Biochemist: The target is a bacterial polyketide cyclase. Its sequence is: MPRKNPVTPEDSQPRSIVEAYHRAWTGGDVETAMAFVADDVSCRAPGVDLHGKSEYEQFIGGFAPRLTGLVDIASFADGNRVALFYCPQTAVADAAPVAECFTVEGGKIVDSVLIFDRLSFAPPADKA

Our starting design is an 85-residue minibinder: GKLSKKQVLLFAAYFFFSYLFPGKDDESFLDFFPSSAKAYFNFEGEEYEFTLKELKEAYEEVLREFSPDSSEDYDDFLRKLRRRN

Predicted structure:
């Protein structure tokens, strides 16, 4: 008998929270994605440190319109920590991987680390 | 054909440790998770569950049996797995 995944808000489903966040913003719904993010979230990404939900939303909202496709590769979960591995596809990137490592508390993302090669997503050196 | 679970494990290990971060600049992902952490790897429409311990051990086998180099992409490696069946 297939087991139904319960959707519960807080302590038992950090992977579900992160996956819902990911699905929302990569599907173009940044507003819904931010519902999973704590007001005082911290994020470290290549070349930037983000503090607070407003900065986090601006960062994701600036990237989301560039998506032309998405390949979800894997996720890791251990307690309240979740990592996602995926290849966001853009005009300049087809198979460039990204890792996002999240900490979830009280049903909200409170911390994230984004790991990727910045050059893979940059415009071609002599053209833009 | 279809790859066995073991072959998917070898591919996943290759992907995370040889392909995804080829310069080892992003080895910090290993610092976030204990060896008992579970990975949920998507391959050909199916989800496979491995521990990080299993992935690390499988990577030792990847290096030993397949000797991947930086010039090949993951499609090249996948073809090698299928031929070694």
């Amino acid at each position: 008998m297939p087991r139904k995944n319960p959707v519960t808000p807080e302590d038992s489903q950090p992977r579900s929270i992160v996956e819902a966040y990911h699905r929302a913003w990569t599907g173009g719904d940044v507003e819904t994605a931010m519902a999973f993010v704590a007001d005082d979230v911290s994020c470290r990404a290549p070349g930037v440190d983000l503090h607070g939900k407003s900065e986090y939303e601006q960062f994701i909202g600036g990237f989301a319109p560039r998506l032309t496709g998405l390949v979800d590769i894997a996720s890791f979960a251990d307690g309240n920590r979740v990592a996602l591995f995926y290849c966001p596809q853009t005009a300049v990137a087809d198979a460039a991987p990204v890792a996002e490592c999240f900490t979830v508390e009280g049903g909200k993302i409170v911390d994230s680390v984004l790991i990727f090669d910045r050059l893979s997503f940059a415009p071609p050196a002599d053209k833009a | 054909g279809k790859l066995s679970k073991k072959q998917v494990l070898l591919f996943a290990a290759y992907f995370f440790f040889s392909y995804l971060f080829p310069g080892k600049d992003d080895e910090s992902f290993l610092d976030f998770f204990p060896s008992s952490a579970k990975a949920y790897f998507n391959f050909e429409g199916e989800e496979y569950e491995f521990t990080l311990k299993e992935l690390k051990e499988a990577y030792e086998e990847v290096l030993r049996e397949f000797s991947p180099d930086s010039s090949e992409d993951y499609d090249d490696f996948l073809r090698k797995l299928r031929r070694r069946n």

What is the site like?

Structural biologist: It is mostly a face of the target's beta sheet, with hydrophobic residues such as I73, F76, F85 and I115, and the charged R15, D78 and R81 nearby. The binder lays its first two helices on that face and pairs its first strand with the target's strand at I73 to A77. All structures and outcomes here are computed rather than measured, with each substitution's effect inferred from the predicted interface.

Biochemist: What does D26M in the binder do to predicted affinity?

Structural biologist: It raises it. In the binder's second helix, D26 only grazes the target's I115, whereas M26 rests against the target's F85. A flexible, nonpolar side chain probably suits this oily surface better than a carboxylate that needs water. The binder's F21 and L30 also gain contacts, with the target's P97 and F76 respectively, although the binder's E47 now sits near the target's like-charged E19. D26M is carried forward.

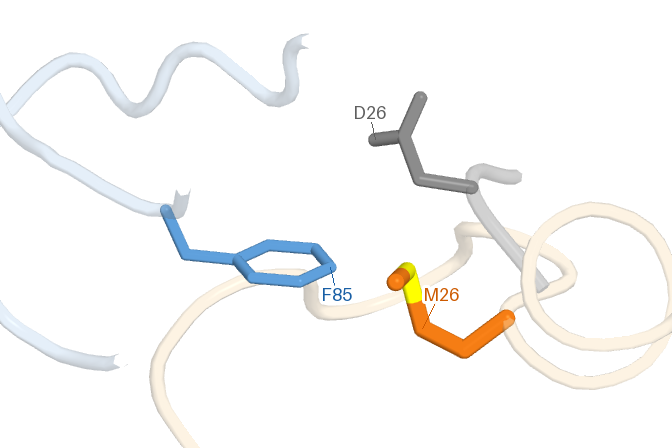
D26M near the target's F85, with the old binder laid onto the new pose, the old side chain gray, the new one orange and target residues blue. These views use one predicted model apiece and draw its polar contacts as dashes; the text follows the consensus of the predictions, so the two can differ.

Biochemist: Is the Y40D mutant predicted to bind worse than the best design so far?

Structural biologist: Yes, worse. Y40, in the binder's first strand, lies against the target's R15 and makes a backbone hydrogen bond with its S75. With aspartate, the model cannot place the binder reliably. An acid beside arginine sounds attractive, but it removes the broad ring and is a poor strand former, which may weaken the pairing. Y40 stays.

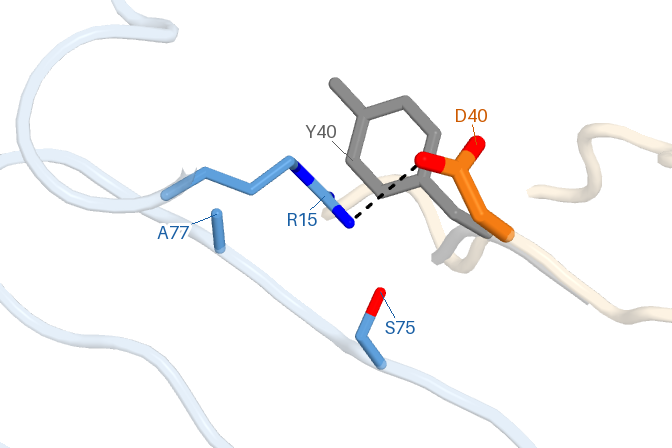
Y40D with the target's R15, S75 and A77.

Biochemist: Would switching to K5L+F33T improve predicted binding?

Structural biologist: No, it is a large setback, and the binding mode becomes uncertain. K5, in the binder's first helix, has no consistent target contact. The binder's loop residue F33, however, nestles among the target's F76, A77, D78, R81, A83 and C101. Losing that ring is the likelier cause, though this mutant cannot separate the two substitutions. Neither is kept.

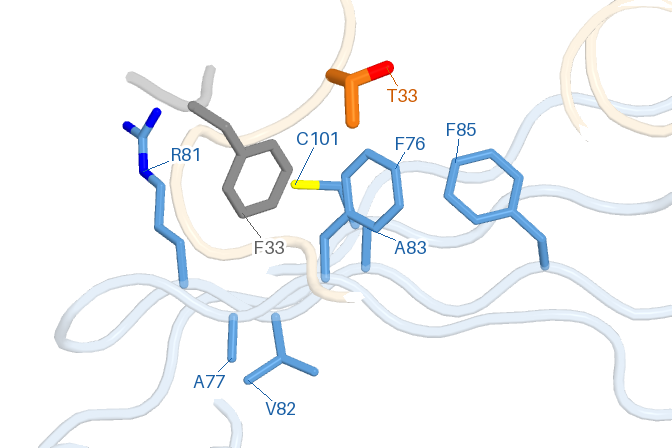
F33T, laid onto the earlier design's pose, with target residues including F76, R81, A83 and C101.

Biochemist: Briefly: F33Y and predicted binding?

Structural biologist: It impairs it. Tyrosine keeps the ring that fits between the target's F76, R81 and A83, yet no dependable pose emerges. I infer that the pocket has little room for the added hydroxyl, or no hydrogen-bonding partner for it. The binder keeps F33.

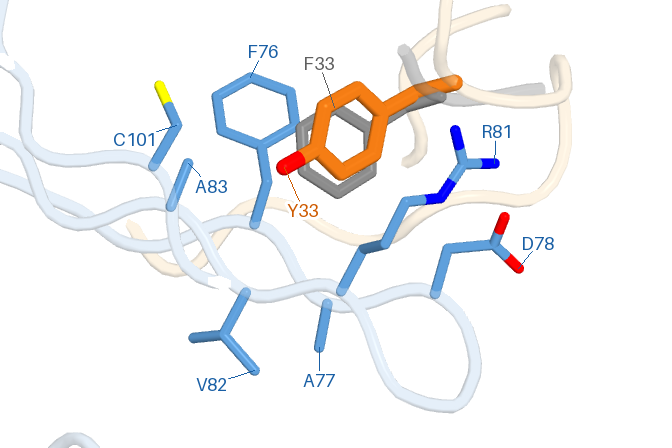
F33Y with target residues including F76, D78, R81 and A83.

Biochemist: Is L30D favourable or unfavourable in the predictions?

Structural biologist: Unfavourable. L30, in the binder's second helix, leans on the target's F76, while aspartate finds no lasting contact. The binder's M26 also loses the target's F85, and its F29 loses the target's I115. A charge on this hydrophobic face seems to loosen the helix's fit, so it is dropped.

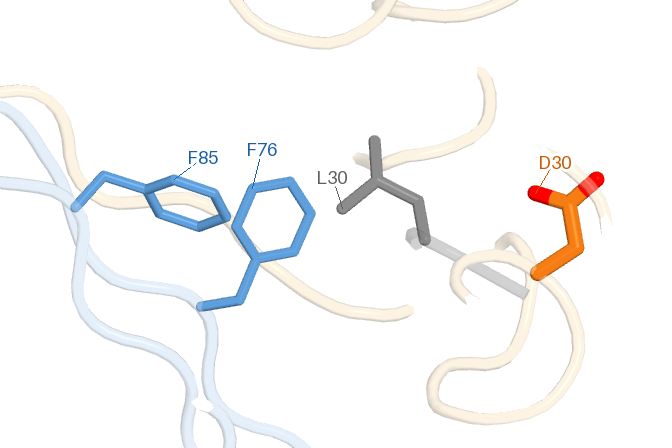
L30D with the target's F76 and F85.

Biochemist: Is F29L expected to be deleterious to binding?

Structural biologist: No, it is advantageous, and it is carried forward. On the same binder helix, F29 touches the target's F85, A99 and I115. Leucine retains F85 and I115 and gives up A99, so the contacts alone don't explain the gain. Perhaps a smaller hydrophobic side chain with a strong helix preference settles in more easily.

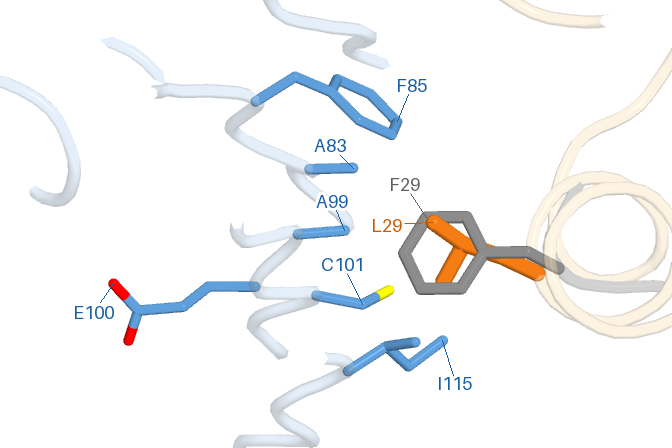
F29L with target residues including F85, A99, C101 and I115.

Biochemist: What happens to modelled affinity with Y74S?

Structural biologist: It rises, and that mutant becomes the best design so far. This position is in the binder's fourth helix, where neither tyrosine nor serine has a persistent contact with the target. The interface offers no explanation, and any effect is presumably indirect.

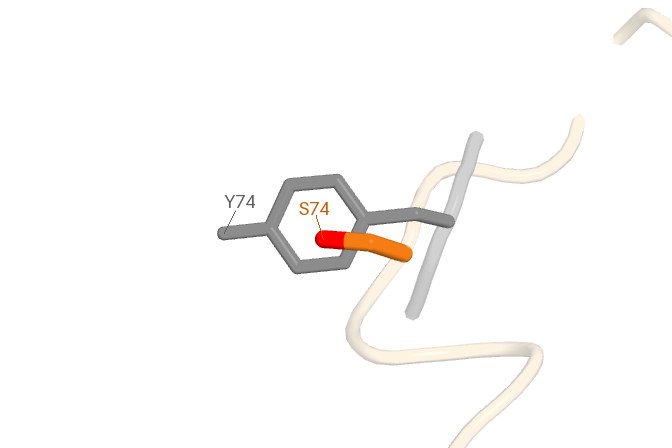
Y74S, with no target residue close enough to be drawn.

Biochemist: Does F16Y make a weaker predicted binder than the best design so far?

Structural biologist: Yes, much weaker. F16 projects from the binder's first helix onto the target's A74, F76 and F85, in the middle of the hydrophobic patch. With tyrosine, the model finds no convincing placement for the binder. Burying a hydroxyl among those nonpolar side chains is probably costly. F16 remains.

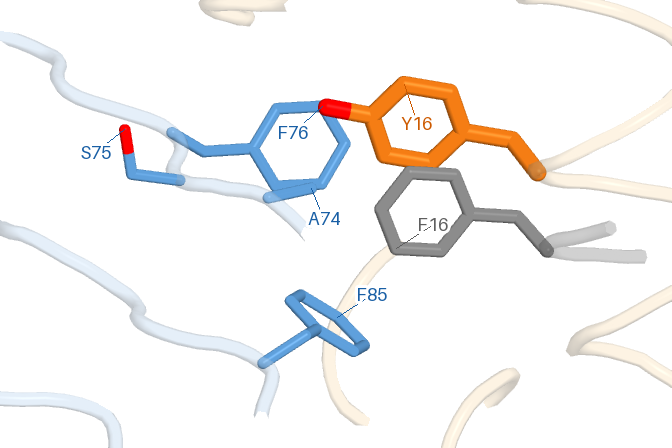
F16Y with the target's A74, S75, F76 and F85.

Biochemist: Would adopting A37R strengthen our hit, as modelled?

Structural biologist: No, it sets us back a long way. A37 sits against the target's D78, in the binder's loop just before the paired strand. One might expect arginine to form a salt bridge there, but the complex becomes poorly defined. The spot may be too tight for a long side chain, whatever its charge. Alanine stays.

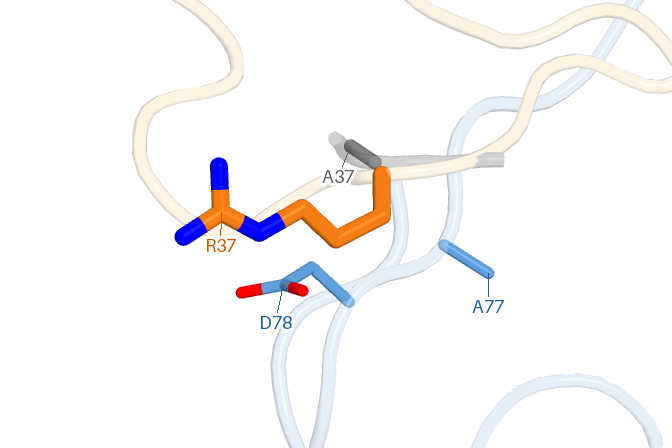
A37R, laid onto the earlier design's pose, with the target's A77 and D78.

Biochemist: In short, what is the predicted effect of F33V?

Structural biologist: It impairs binding severely and leaves no trustworthy pose. Valine is nonpolar, but probably too short to fill the space phenylalanine occupies among the target's F76, R81, V82, A83 and C101. Taken with the tyrosine and threonine mutants, this suggests the pocket wants both the size of the ring and its nonpolar tip. F33 is retained.

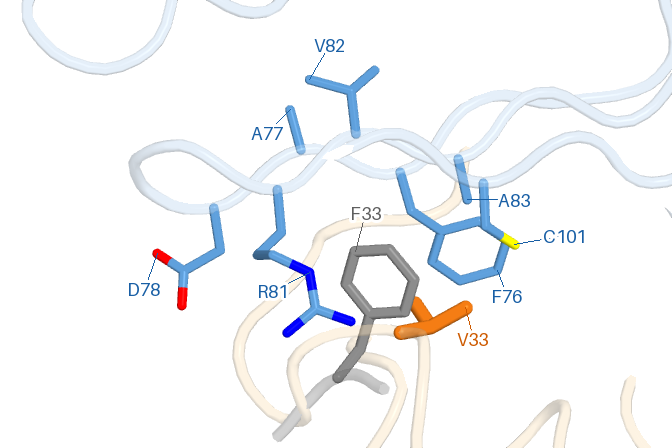
F33V with target residues including F76, R81, V82, A83 and C101.

Biochemist: Do the predictions count F15D+Y19R as favourable or unfavourable?

Structural biologist: Favourable, and both are carried forward. These positions lie a turn apart in the binder's first helix. F15 rests on the target's I73 and aspartate hardly reaches it, but R19 now lies against I73, whereas Y19 has no regular contact. Arginine's long aliphatic stem can cover a hydrophobic residue while its charge stays in water.

The surrounding packing shifts too. The binder's L20 moves from the target's I73 to F85, and its M26 picks up the target's P97 and V98. Meanwhile, the binder's F21 and F41 lose the target's F85 and I73, respectively. Neither substitution can be credited alone.

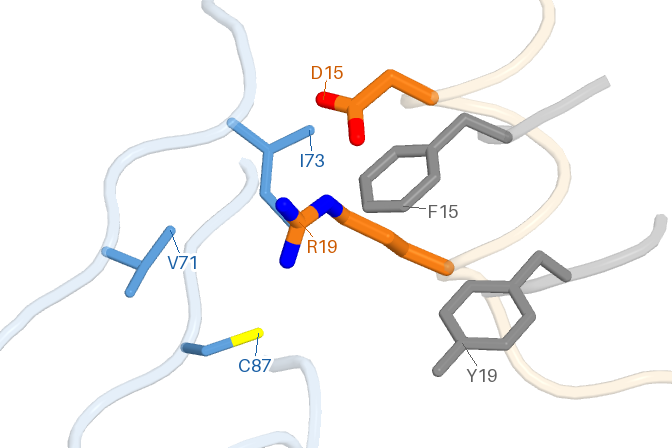
F15D+Y19R with the target's V71, I73 and C87.

Biochemist: Is F16S+A39S detrimental to predicted binding?

Structural biologist: Yes, strongly, and the model no longer settles on a pose. The binder's F16 covers the target's I73, A74, F76 and F85, and A39, in the binder's first strand, also touches the target's F76. Serines remove the ring and put hydroxyls at a nonpolar contact. That fits the sensitivity seen with F16Y, but the share due to A39S is unknown. Both are discarded.

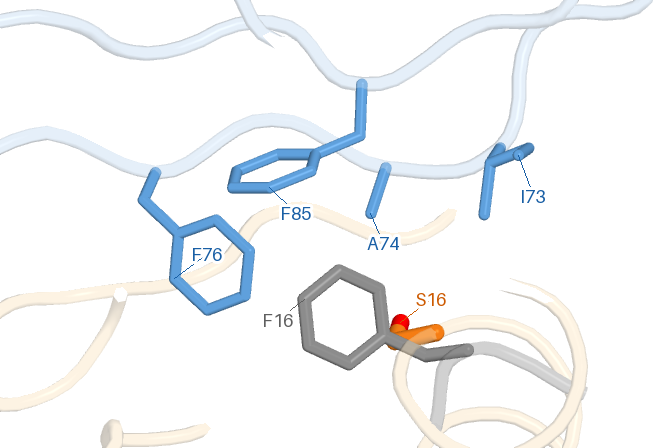
F16S with the target's I73, A74, F76 and F85.

Biochemist: How does M26Y change expected affinity?

Structural biologist: It leaves it about the same. The binder's M26 now contacts the target's P97, V98 and I115. Tyrosine keeps P97 and I115, trades V98 for A99, and hydrogen-bonds to the backbone of P97. An extra hydrogen bond need not bring a gain, since its partners give up bonds to water. Either large side chain appears to serve, and M26 stays.

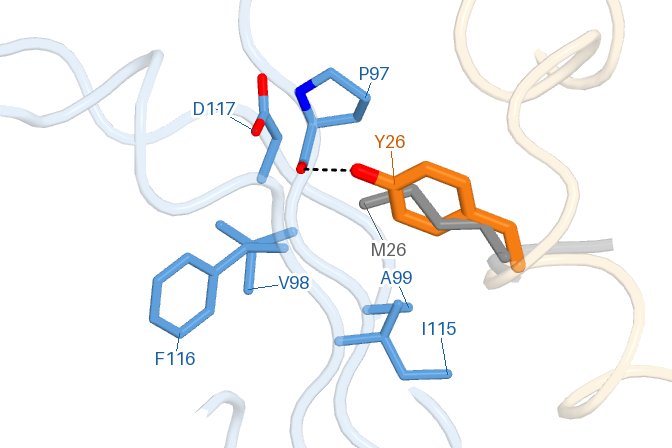
M26Y with target residues including P97, V98, A99 and I115.

Biochemist: Is F41W predicted to be a poorer binder than the best design so far?

Structural biologist: Yes, poorer. F41, in the binder's first strand, touches the target's A74, and tryptophan reaches both A74 and F76. The added contact doesn't account for the decline, though the larger ring might crowd the paired strands. We keep F41.

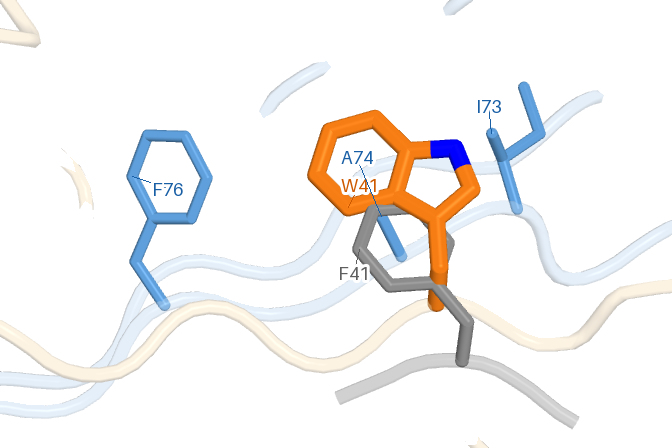
F41W with the target's I73, A74 and F76.

Biochemist: Would moving to G23I+D25E+L30V improve modelled binding?

Structural biologist: Yes, it is an improvement, and all three are kept. In the binder's loop, G23 has no stable contact, while isoleucine meets the target's P97. In the second helix, D25 only brushes the target's I115, and the longer glutamate lies against it. V30 keeps leucine's contact with the target's F76 and adds F85, staying hydrophobic where aspartate fared worse. The binder's F33 loses the target's A77 and V82. Broader nonpolar coverage may explain the gain, but no substitution is isolated.

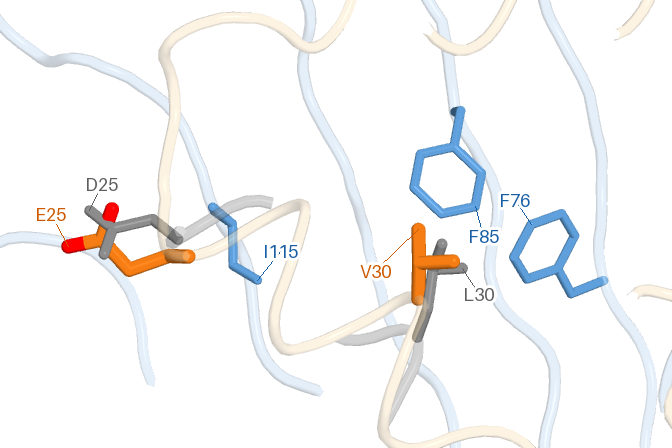
D25E and L30V with the target's F76, F85 and I115.

Biochemist: Briefly: K6Y+L20V and computed binding?

Structural biologist: No clear effect, so neither is adopted. Both are in the binder's first helix. Position 6 makes no sustained target contact as lysine or tyrosine, and V20 touches the target's F85 just as L20 does. Position 20 seems to tolerate a smaller hydrophobic residue, at least in this pairing.

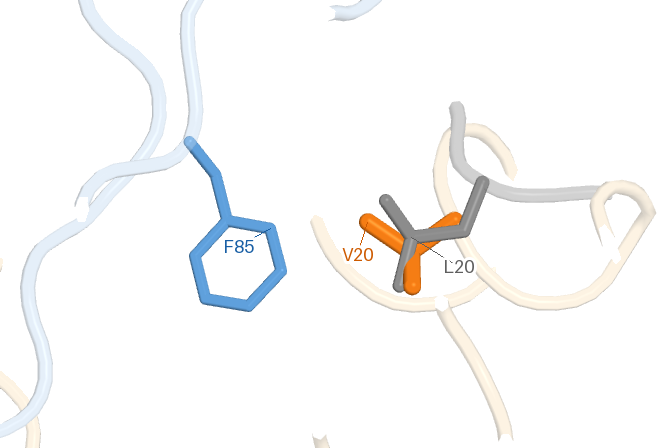
L20V with the target's F85.

Biochemist: Which design comes out best overall?

Structural biologist: The one carrying F15D+Y19R+G23I+D25E+D26M+F29L+L30V+Y74S. It is predicted to bind far better than the start, with a confidently modelled interface. Its sequence is: GKLSKKQVLLFAAYDFFSRLFPIKEMESLVDFFPSSAKAYFNFEGEEYEFTLKELKEAYEEVLREFSPDSSEDSDDFLRKLRRRN

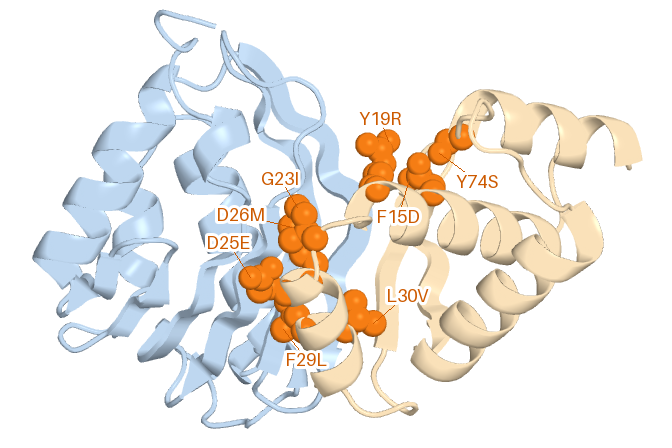
The whole final complex, with the target pale blue, the binder pale orange and the side chains that differ from the start as orange spheres.

Biochemist: So what does this target want from a binder?

Structural biologist: The predictions favour phenylalanine at binder positions 16 and 33, the first over the target's A74, F76 and F85, the second between its F76, R81 and A83. Around these, they favour nonpolar packing on the target's F76, F85, P97 and I115, supplied by the binder's L20, I23, L29 and V30, plus methionine or tyrosine at 26. Long charged side chains appear acceptable at the margins, as with the binder's R19 on the target's I73 and its E25 on I115.

They also favour preserving the strand pairing, in which the binder's K38 and Y40 make backbone hydrogen bonds to the target's A77 and S75. Keep a small residue at binder position 37, tyrosine at 40 against the target's R15, and phenylalanine at 41. On this evidence, avoid hydroxyls or smaller side chains at 16 and 33, aspartate at 26, 30 or 40, and extra bulk at 37 or 41.